# Reading a helical, acid-lined site through a nanobody's edits

Target, the co-chaperone DjlA N-terminal domain-containing protein from unclassified Myxococcales (possibly one domain of it): MIPDERVAYALAAWKRFDESVPDTLLRAVAGAFVLVATCDGDLSDSEANRFLEMLGSKADALSPLDFDELSQTFQDLSGAMISDPGDGRRLALEYVARVKDTPQYAELVSGAAQIAASADGRIELVEEKVMGNIRDALGIPRPK

Starting binder, a nanobody: EVQLVESGGGLVQAGGSLRLSCVASGITLSNSTLAWYRQPPGNERDWVATISRRVILYADSVKGRFTVSRDNAKNTLYLQMNSLEPEDTATYYCWDNKNVIWGQGTLVTVSS

Structure prediction before any mutation:
Amino acid sequence: MIPDERVAYALAAWKRFDESVPDTLLRAVAGAFVLVATCDGDLSDSEANRFLEMLGSKADALSPLDFDELSQTFQDLSGAMISDPGDGRRLALEYVARVKDTPQYAELVSGAAQIAASADGRIELVEEKVMGNIRDALGIPRPK
Amino acid sequence: EVQLVESGGGLVQAGGSLRLSCVASGITLSNSTLAWYRQPPGNERDWVATISRRVILYADSVKGRFTVSRDNAKNTLYLQMNSLEPEDTATYYCWDNKNVIWGQGTLVTVSS
């Protein structure tokens, strides 16, 4: 229950990741980001764009990720979410779940979600509404 | 070196139409996320639209009136503005989020 320490730990983990990011990890991160972006309800065009702007400002912190591919994948999922929120959420969770058998990737995806939630100023709301679903999809125990 | 150059601004009467262009160099548009922003006189910069490979997002205030498109062969992004209103008066900018690059802007003035 120390959000700033969890974010700092997540940033350090991404900084230590010195391999190329496989497509499955990138897509899982994008899925987690769309779920974080929708933590307080349905996603609008302006909310998706605002979140994308925030991701751009954090590109250095997540530098192993190809930002062009991340933003394209995020926007594809955002479009699906805007068109059909239920189907979009299911697709985003499916992308997240694809890395659950790789514990290192699962921890990186969970960490990326927390980095994004902190940068968006909504880490407590994201922890309440969204992180449980993300952790379940990743096979990570919920905290406490 | 990434450069974005906007053009097509001008004076237009309310109800009219105008098409803006943003010519990009140093990036490939089909693989880039680009946006249109506008800055009304004396106000902060407002988001207008964002385009990726397959998805286009619009601000509520322009949805249905403005259309973003691109010509990948010319590496050019377009903003078609229809049913223009005086509140659309602004300097319009093309923005590349990844490289944190703005164009110089093109002024659109909509007279009543």

Everything said here about structure or binding is computed; nothing has been measured. Residues are numbered sequentially along each chain, not by an antibody scheme.

The site lies on target helices. It mixes acids (D45, E53, D68, E69, D76), polar residues (N49, Q72, Q75) and small or greasy ones (A48, L52, F67). In the starting model, the nanobody's CDR2 does much of the work. Binder R53 and R54 form salt bridges with target E69 and D76, S52 and V55 pack around Q75, and L57 packs on D45, A48 and N49. From CDR3, K98 pairs with D68, while framework residue K63 pairs with D45.

Each step tests edits on the parent, meaning the best design so far. An edit is carried forward only if the prediction improves. Try to answer each question before reading on.

## Step 1: L57F

Does L57F, a CDR2 edit, make the binder bind the target better?

Result: Yes, predicted binding goes up, and F57 joins the parent.

Binder L57 packs on target D45, A48 and N49. F57 keeps D45 and A48, gives up N49, and reaches Q75, S78 and I82. A likely reason is size: the larger aromatic ring covers more of this partly greasy patch.

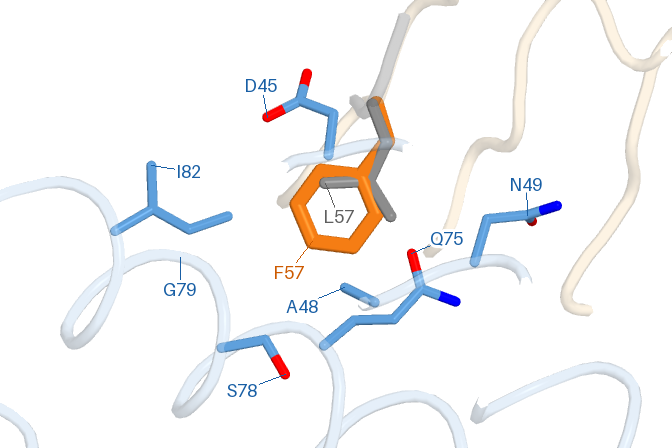
L57F in close-up, with the old side chain gray, the new one orange and target residues, including D45, A48, Q75 and I82, in blue. Dashes in these pictures mark polar contacts in a single prediction; the text goes by what most predictions agree on, which may be fewer bonds.

## Step 2: S52G

What is the net effect on binding when the parent takes S52G, also in CDR2?

Result: A large net gain in predicted binding. G52 is carried forward.

Binder S52 packs on target Q72 and Q75. G52 has no side chain to pack, but its backbone hydrogen-bonds to Q75. Nearby, T33 gains hydrogen bonds to Q72 and Q75, while N31 loses a backbone bond to Q72 and V55 loses its packing on Q75. Perhaps the smallest residue simply leaves its neighbours more room.

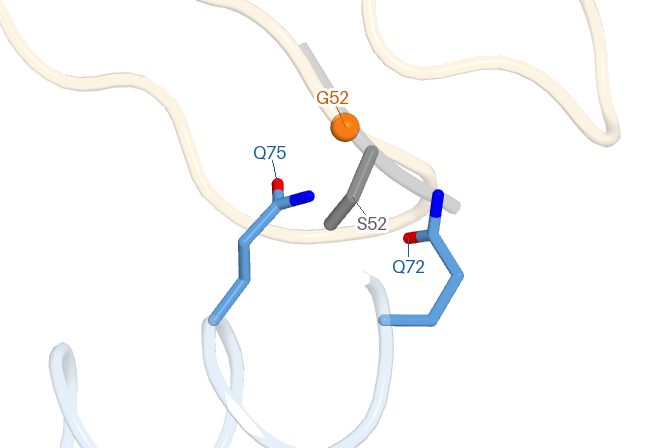
S52G in close-up, beside target residues Q72 and Q75.

## Step 3: I56V

Does I56V, in CDR2, raise, lower or preserve binding to the target?

Result: It preserves it, as far as the model can tell. The parent stays as it was.

Binder I56 only grazes target D45, and V56 does the same. The two side chains are both greasy and close in size, so with so little contact at stake, a level result is unsurprising.

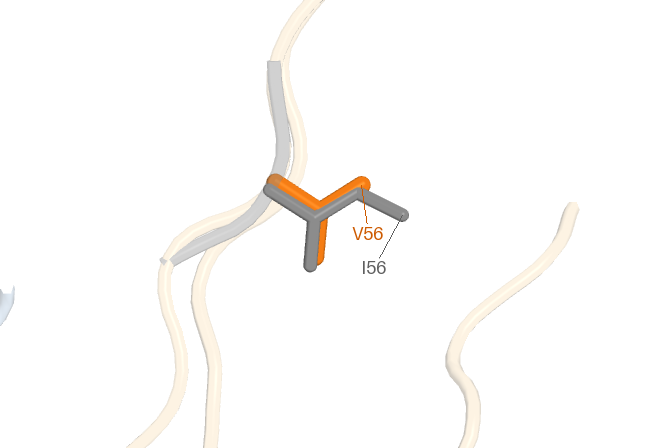
I56V in close-up, where no target residue is near enough to be drawn.

## Step 4: F57K/Y58N/K98Y

What does F57K/Y58N/K98Y, two CDR2 edits and one in CDR3, do to binding?

Result: Decline, and a steep one in the prediction. The parent is kept.

In the parent, F57 packs on a patch running from target D45 to I82, Y58 makes a backbone hydrogen bond to D45, and K98 packs on F67 and D68 with a salt bridge to D68. For the variant, the model settles on no reliable bound arrangement, so the new contacts can't be read. Swapping a greasy ring for a charged lysine, and a lysine facing an acid for a neutral tyrosine, may both hurt, but the step cannot separate them.

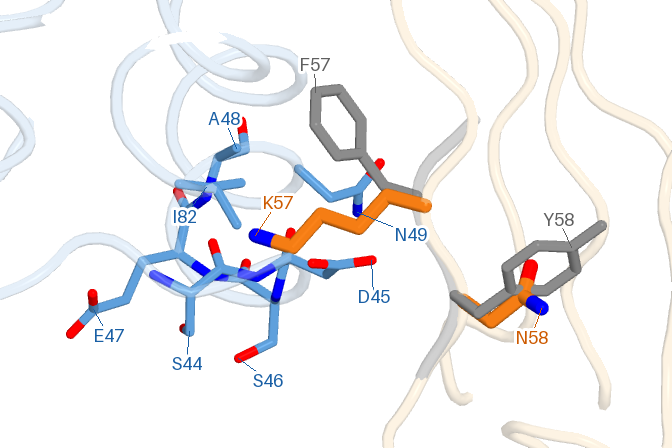
F57K and Y58N laid onto the parent's pose, near target residues D45, A48, N49 and I82.

## Step 5: T28N/S30G/V100R

Compared with the parent, does T28N/S30G/V100R, two CDR1 edits and one in CDR3, improve binding to the target?

Result: Yes, binding is predicted to improve. All three edits enter the parent.

Positions 28 and 30 have no steady target contact before or after. V100 has none either, but R100 packs on target G56. Elsewhere the contacts reshuffle: N31 regains its backbone bond to Q72, T33 packs on Q75 and R53 adds a salt bridge with D76, while T33 loses hydrogen bonds to S71 and Q72 and G52 loses its backbone bond to Q75. R100's longer side chain plausibly helps, though the three edits are never tested apart.

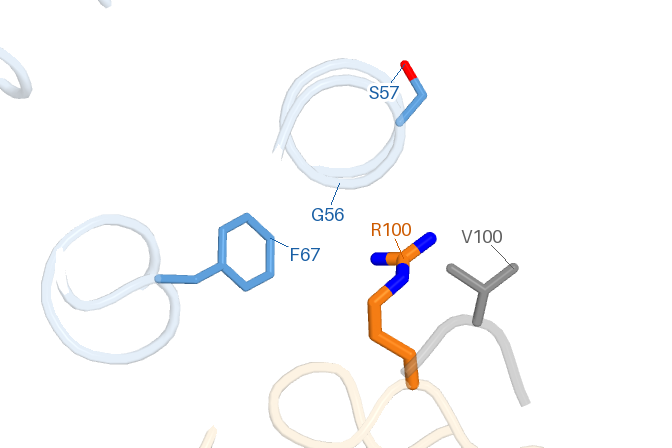
V100R in close-up, near target residues G56, S57 and F67.

## Step 6: G52L/R53L/R54H

Does G52L/R53L/R54H, three neighbouring CDR2 edits, make the binder bind better?

Result: No, it is predicted to bind far worse. The parent stands.

In the parent, G52 lightly touches target Q72 and Q75. R53 forms salt bridges with E69 and D76 and also contacts Q72, while R54 pairs with D76. The variant has no dependable modelled pose. It adds bulk at 52 and removes two arginines facing acids; either change could matter, and the blame cannot be divided.

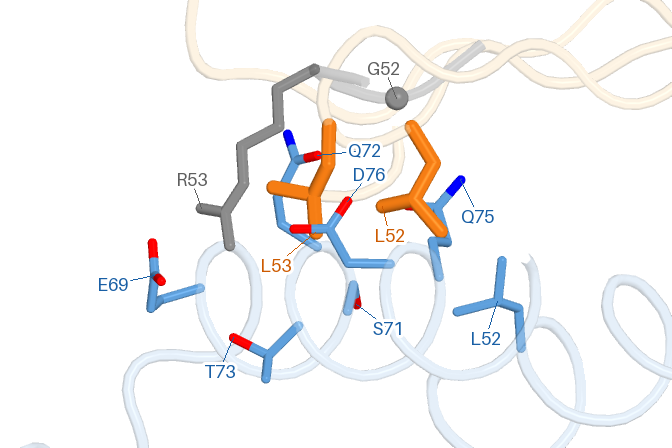
G52L and R53L laid onto the parent's pose, near target residues E69, Q72, Q75 and D76.

## Step 7: T50I

What is the net effect on binding when the parent takes T50I, in CDR2?

Result: A net loss in predicted binding. T50 remains.

Binder T50 hydrogen-bonds to target N49. I50 only brushes N49, L52 and Q75. T33 gains hydrogen bonds to D68 and Q72 but stops packing on Q75, and F57 adds packing on G79. The likely reason is polarity: isoleucine's side chain cannot hydrogen-bond to N49.

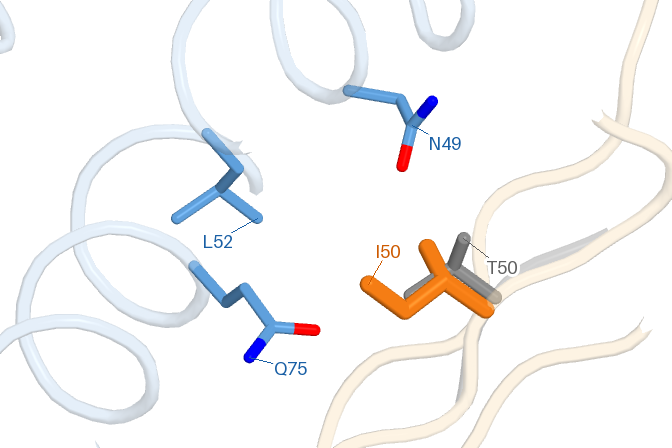
T50I in close-up, near target residues N49, L52 and Q75.

## Step 8: N28T/G52S/F57L

Does N28T/G52S/F57L, which restores three starting residues in CDR1 and CDR2, raise, lower or preserve binding?

Result: It lowers it, by prediction. The parent is unchanged.

Position 28 again has no steady contact. S52 packs on target Q75, which G52 only touches. F57 packs on D45, A48, Q75 and I82, whereas L57 keeps only D45. T33's packing on Q75 and R100's on G56 also disappear. The smaller leucine's reduced coverage is a reasonable suspect, but it shares the step with two other edits.

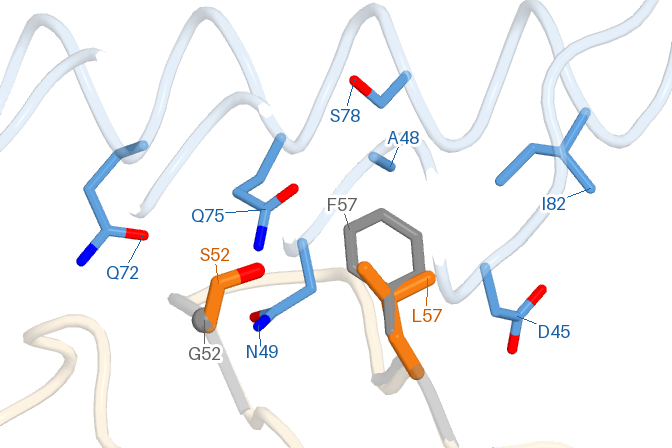
G52S and F57L in close-up, near target residues D45, A48, Q72, Q75 and I82.

## Step 9: S32N/G52R/F57L

What does S32N/G52R/F57L, one CDR1 edit and two in CDR2, do to binding?

Result: Decline, with a large predicted drop. The parent is kept.

Binder S32 barely meets target D68 and Q72, G52 lightly touches Q72 and Q75, and F57 packs on its patch from D45 to I82. The variant yields no trustworthy pose. Arginine is far bulkier than glycine, which may be the main trouble, but the step doesn't isolate it.

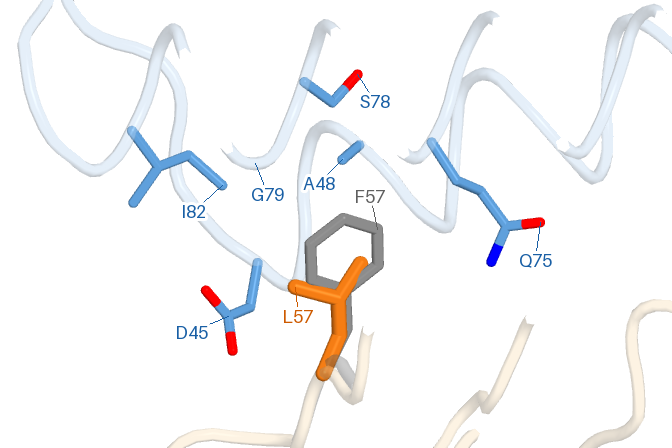
F57L laid onto the parent's pose, near target residues D45, A48, Q75 and I82.

## Step 10: G52D

Compared with the parent, does G52D alone improve binding to the target?

Result: No, predicted binding declines sharply. G52 stays.

G52 makes only light contact with target Q72 and Q75, and D52 comes with no pose to rely on. This time a single edit is responsible. Aspartate adds both size and negative charge, and the charge is a poor match for a site holding E69 and D76.

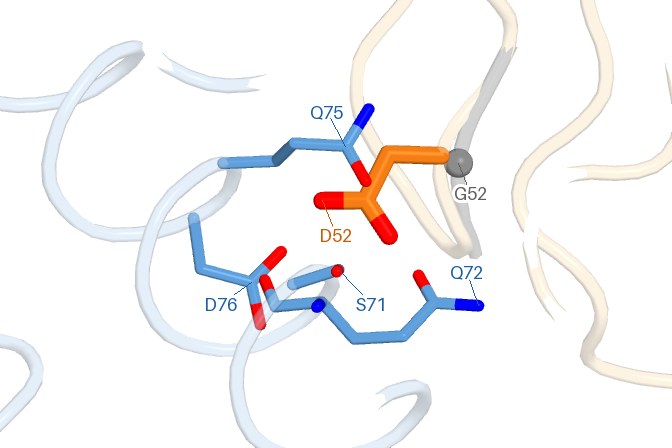
G52D laid onto the parent's pose, near target residues S71, Q72, Q75 and D76.

## Step 11: G52Q/R53H/F57Y

Does G52Q/R53H/F57Y, all in CDR2, make the binder bind better?

Result: No, the model expects much worse binding. The parent holds.

The parent's light G52 contacts, R53's salt bridges with target E69 and D76, and F57's packing are all put at risk, and no firm pose replaces them. Glutamine's added bulk at 52 fits the trouble seen with D52, but tyrosine at 57 and histidine at 53 can't be judged from this step.

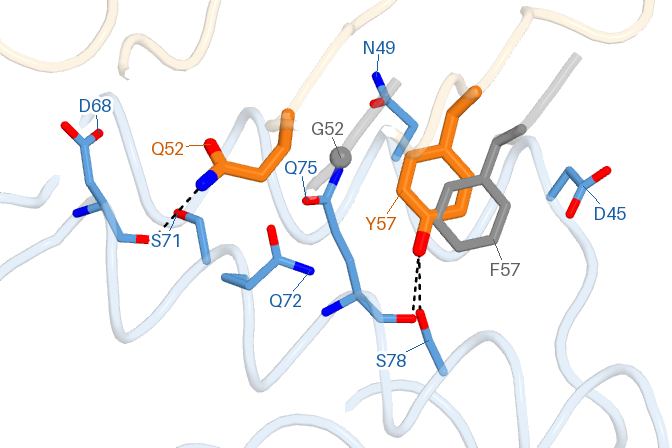
G52Q and F57Y in close-up, near target residues D45, N49, Q72, Q75 and S78.

## Step 12: R53P

What is the net effect on binding when the parent takes R53P, in CDR2?

Result: No net effect to speak of in the prediction. R53 remains.

R53 has salt bridges with target E69 and D76, a backbone hydrogen bond to Q72, and packing on Q72. P53 keeps only the packing. R54 also stops packing on D76, and N97 exchanges contacts with F67 and S71 for a hydrogen bond to the backbone of L52. Y37 gains a hydrogen bond to N49, and K98 packs on F67. These gains may offset the losses, though the contacts alone don't prove it.

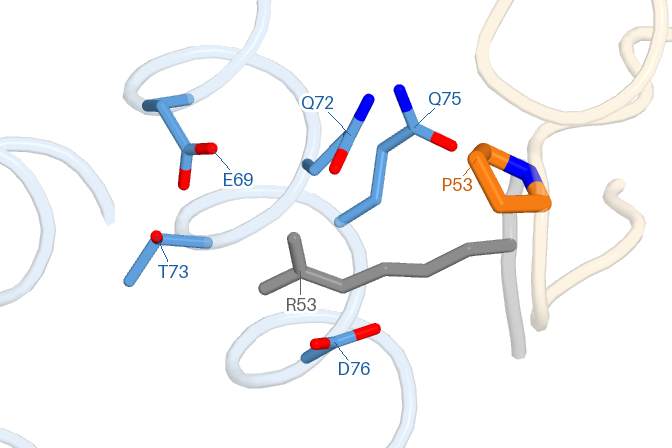
R53P in close-up, near target residues E69, Q72, Q75 and D76.

## Step 13: Y58F

Does Y58F, in CDR2, raise, lower or preserve binding?

Result: It preserves it, on the model's estimate. The parent keeps Y58.

Both residues make the same backbone hydrogen bond to target D45. Since the side chain isn't what makes that bond, losing tyrosine's hydroxyl probably costs little.

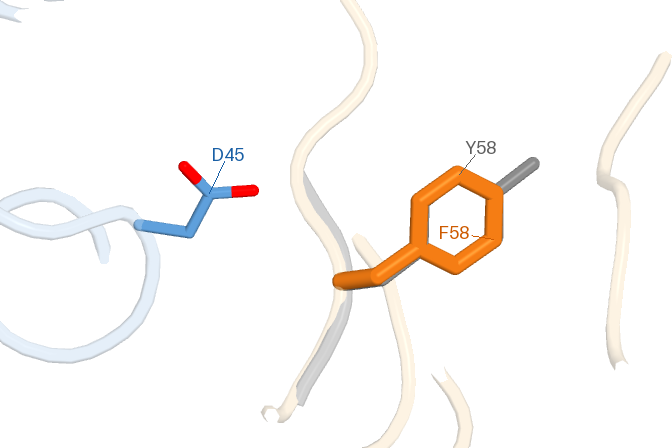
Y58F in close-up, beside target residue D45.

## Step 14: G52M

What does G52M do to binding?

Result: Decline, again a large one by prediction. G52 stays.

M52 packs on target S71, Q72 and Q75, more than G52 ever touches. K98 gains a salt bridge with D68, and R100 packs on S57. Yet N31 loses its backbone bond to Q72, and T33 loses both its hydrogen bond to Q75 and its packing there. Methionine's bulk seems to cost its neighbours more than its own contacts return.

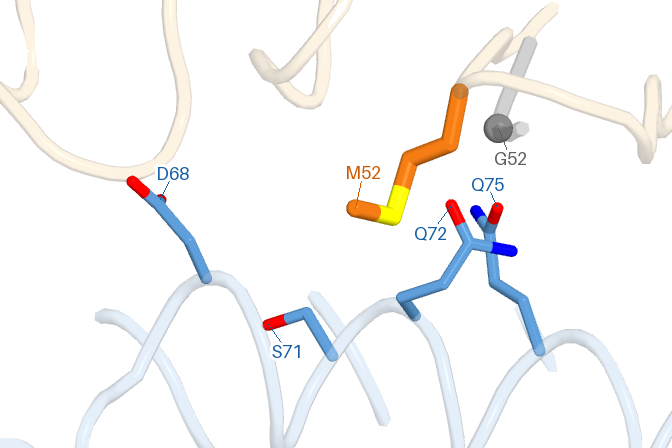
G52M in close-up, near target residues D68, S71, Q72 and Q75.

## Step 15: R53I

Compared with the parent, does R53I improve binding to the target?

Result: No, binding is predicted to decline. R53 remains.

I53 keeps the backbone bond to target Q72 and the packing there but loses the salt bridges with E69 and D76. R54 stops packing on D76, and N97 loses its hydrogen bond to S71. Lost charge is tempting as the reason, but P53 loses the same salt bridges and holds level, so the contacts don't fully explain this result.

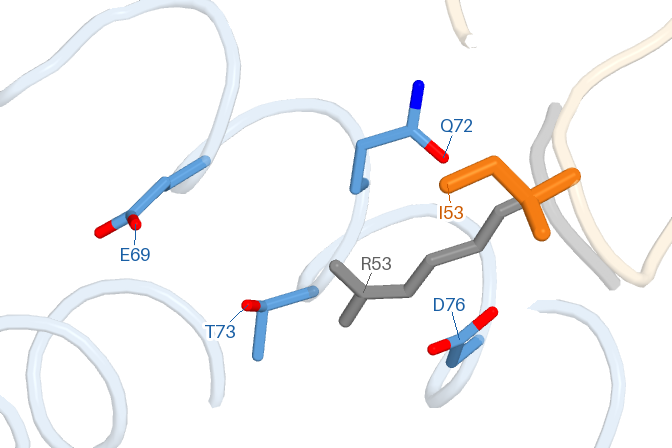
R53I in close-up, near target residues E69, Q72, T73 and D76.

## Step 16: T33W/V55N/K98G

Does T33W/V55N/K98G, spanning all three CDRs, make the binder bind better?

Result: No, it is predicted to bind far worse. The parent is unchanged.

W33 keeps T33's hydrogen bond to target Q75 and packs more widely, on L52, Q72 and Q75. N55 trades V55's packing on Q75 for a hydrogen bond to that residue's backbone. F57 adds packing on G79. G98, however, barely reaches D68, where K98 packs. Losing lysine's positive charge beside an acid may contribute, but no edit here is tested alone.

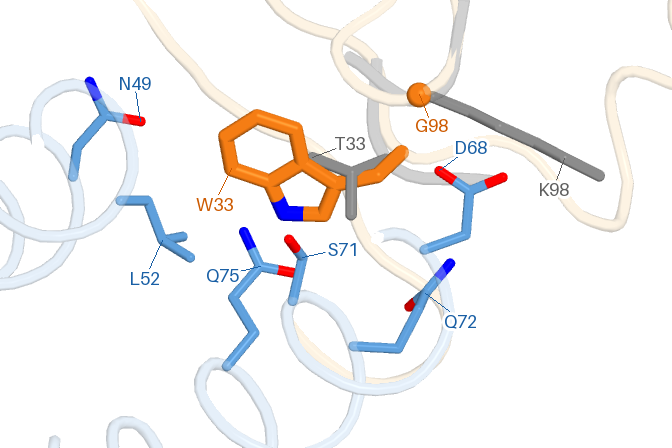
T33W and K98G in close-up, near target residues L52, D68, Q72 and Q75.

## The best design

The overall best is the parent set at step 5, carrying T28N/S30G/V100R on top of L57F and S52G. It is predicted to bind far better than the starting design.

Final binder: EVQLVESGGGLVQAGGSLRLSCVASGINLGNSTLAWYRQPPGNERDWVATIGRRVIFYADSVKGRFTVSRDNAKNTLYLQMNSLEPEDTATYYCWDNKNRIWGQGTLVTVSS

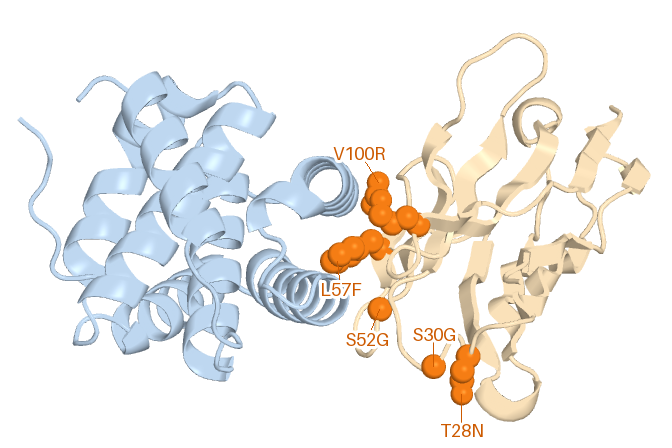
The whole final complex, with the target pale blue, the binder pale orange and the side chains that differ from the start shown as orange spheres.

## What this target wants from a binder

The predictions favor a CDR2 that lies close to the target's helices. Position 52 gives the clearest lesson: keep it glycine. Aspartate and methionine each fail badly alone, and every combination that replaces this glycine also does worse.

At 57, the predictions favor a large, greasy aromatic ring over D45, A48, Q75 and I82. Phenylalanine beats leucine in a direct test; lysine and tyrosine appear only in losing combinations, so their own effects remain open. At 50, a small polar threonine that can hydrogen-bond to N49 is preferred to isoleucine.

The acids D45, D68, E69 and D76 make positive side chains sensible at binder positions 63, 98, 53 and 54, but the support is uneven. Arginine at 53 can give way to proline without a predicted loss, though not to isoleucine. Changes at 54 and 98 are tested only alongside others, and 63 is never changed.

T33 and V55 both work around Q75, and replacing them is risky but unresolved. R100 may help through G56. Positions 56 and 58 tolerate close relatives, so they offer little to gain from such swaps. Above all, avoid bulk at 52, and don't assume that more contacts mean better binding: M52 gains contacts of its own and still fares far worse in the prediction.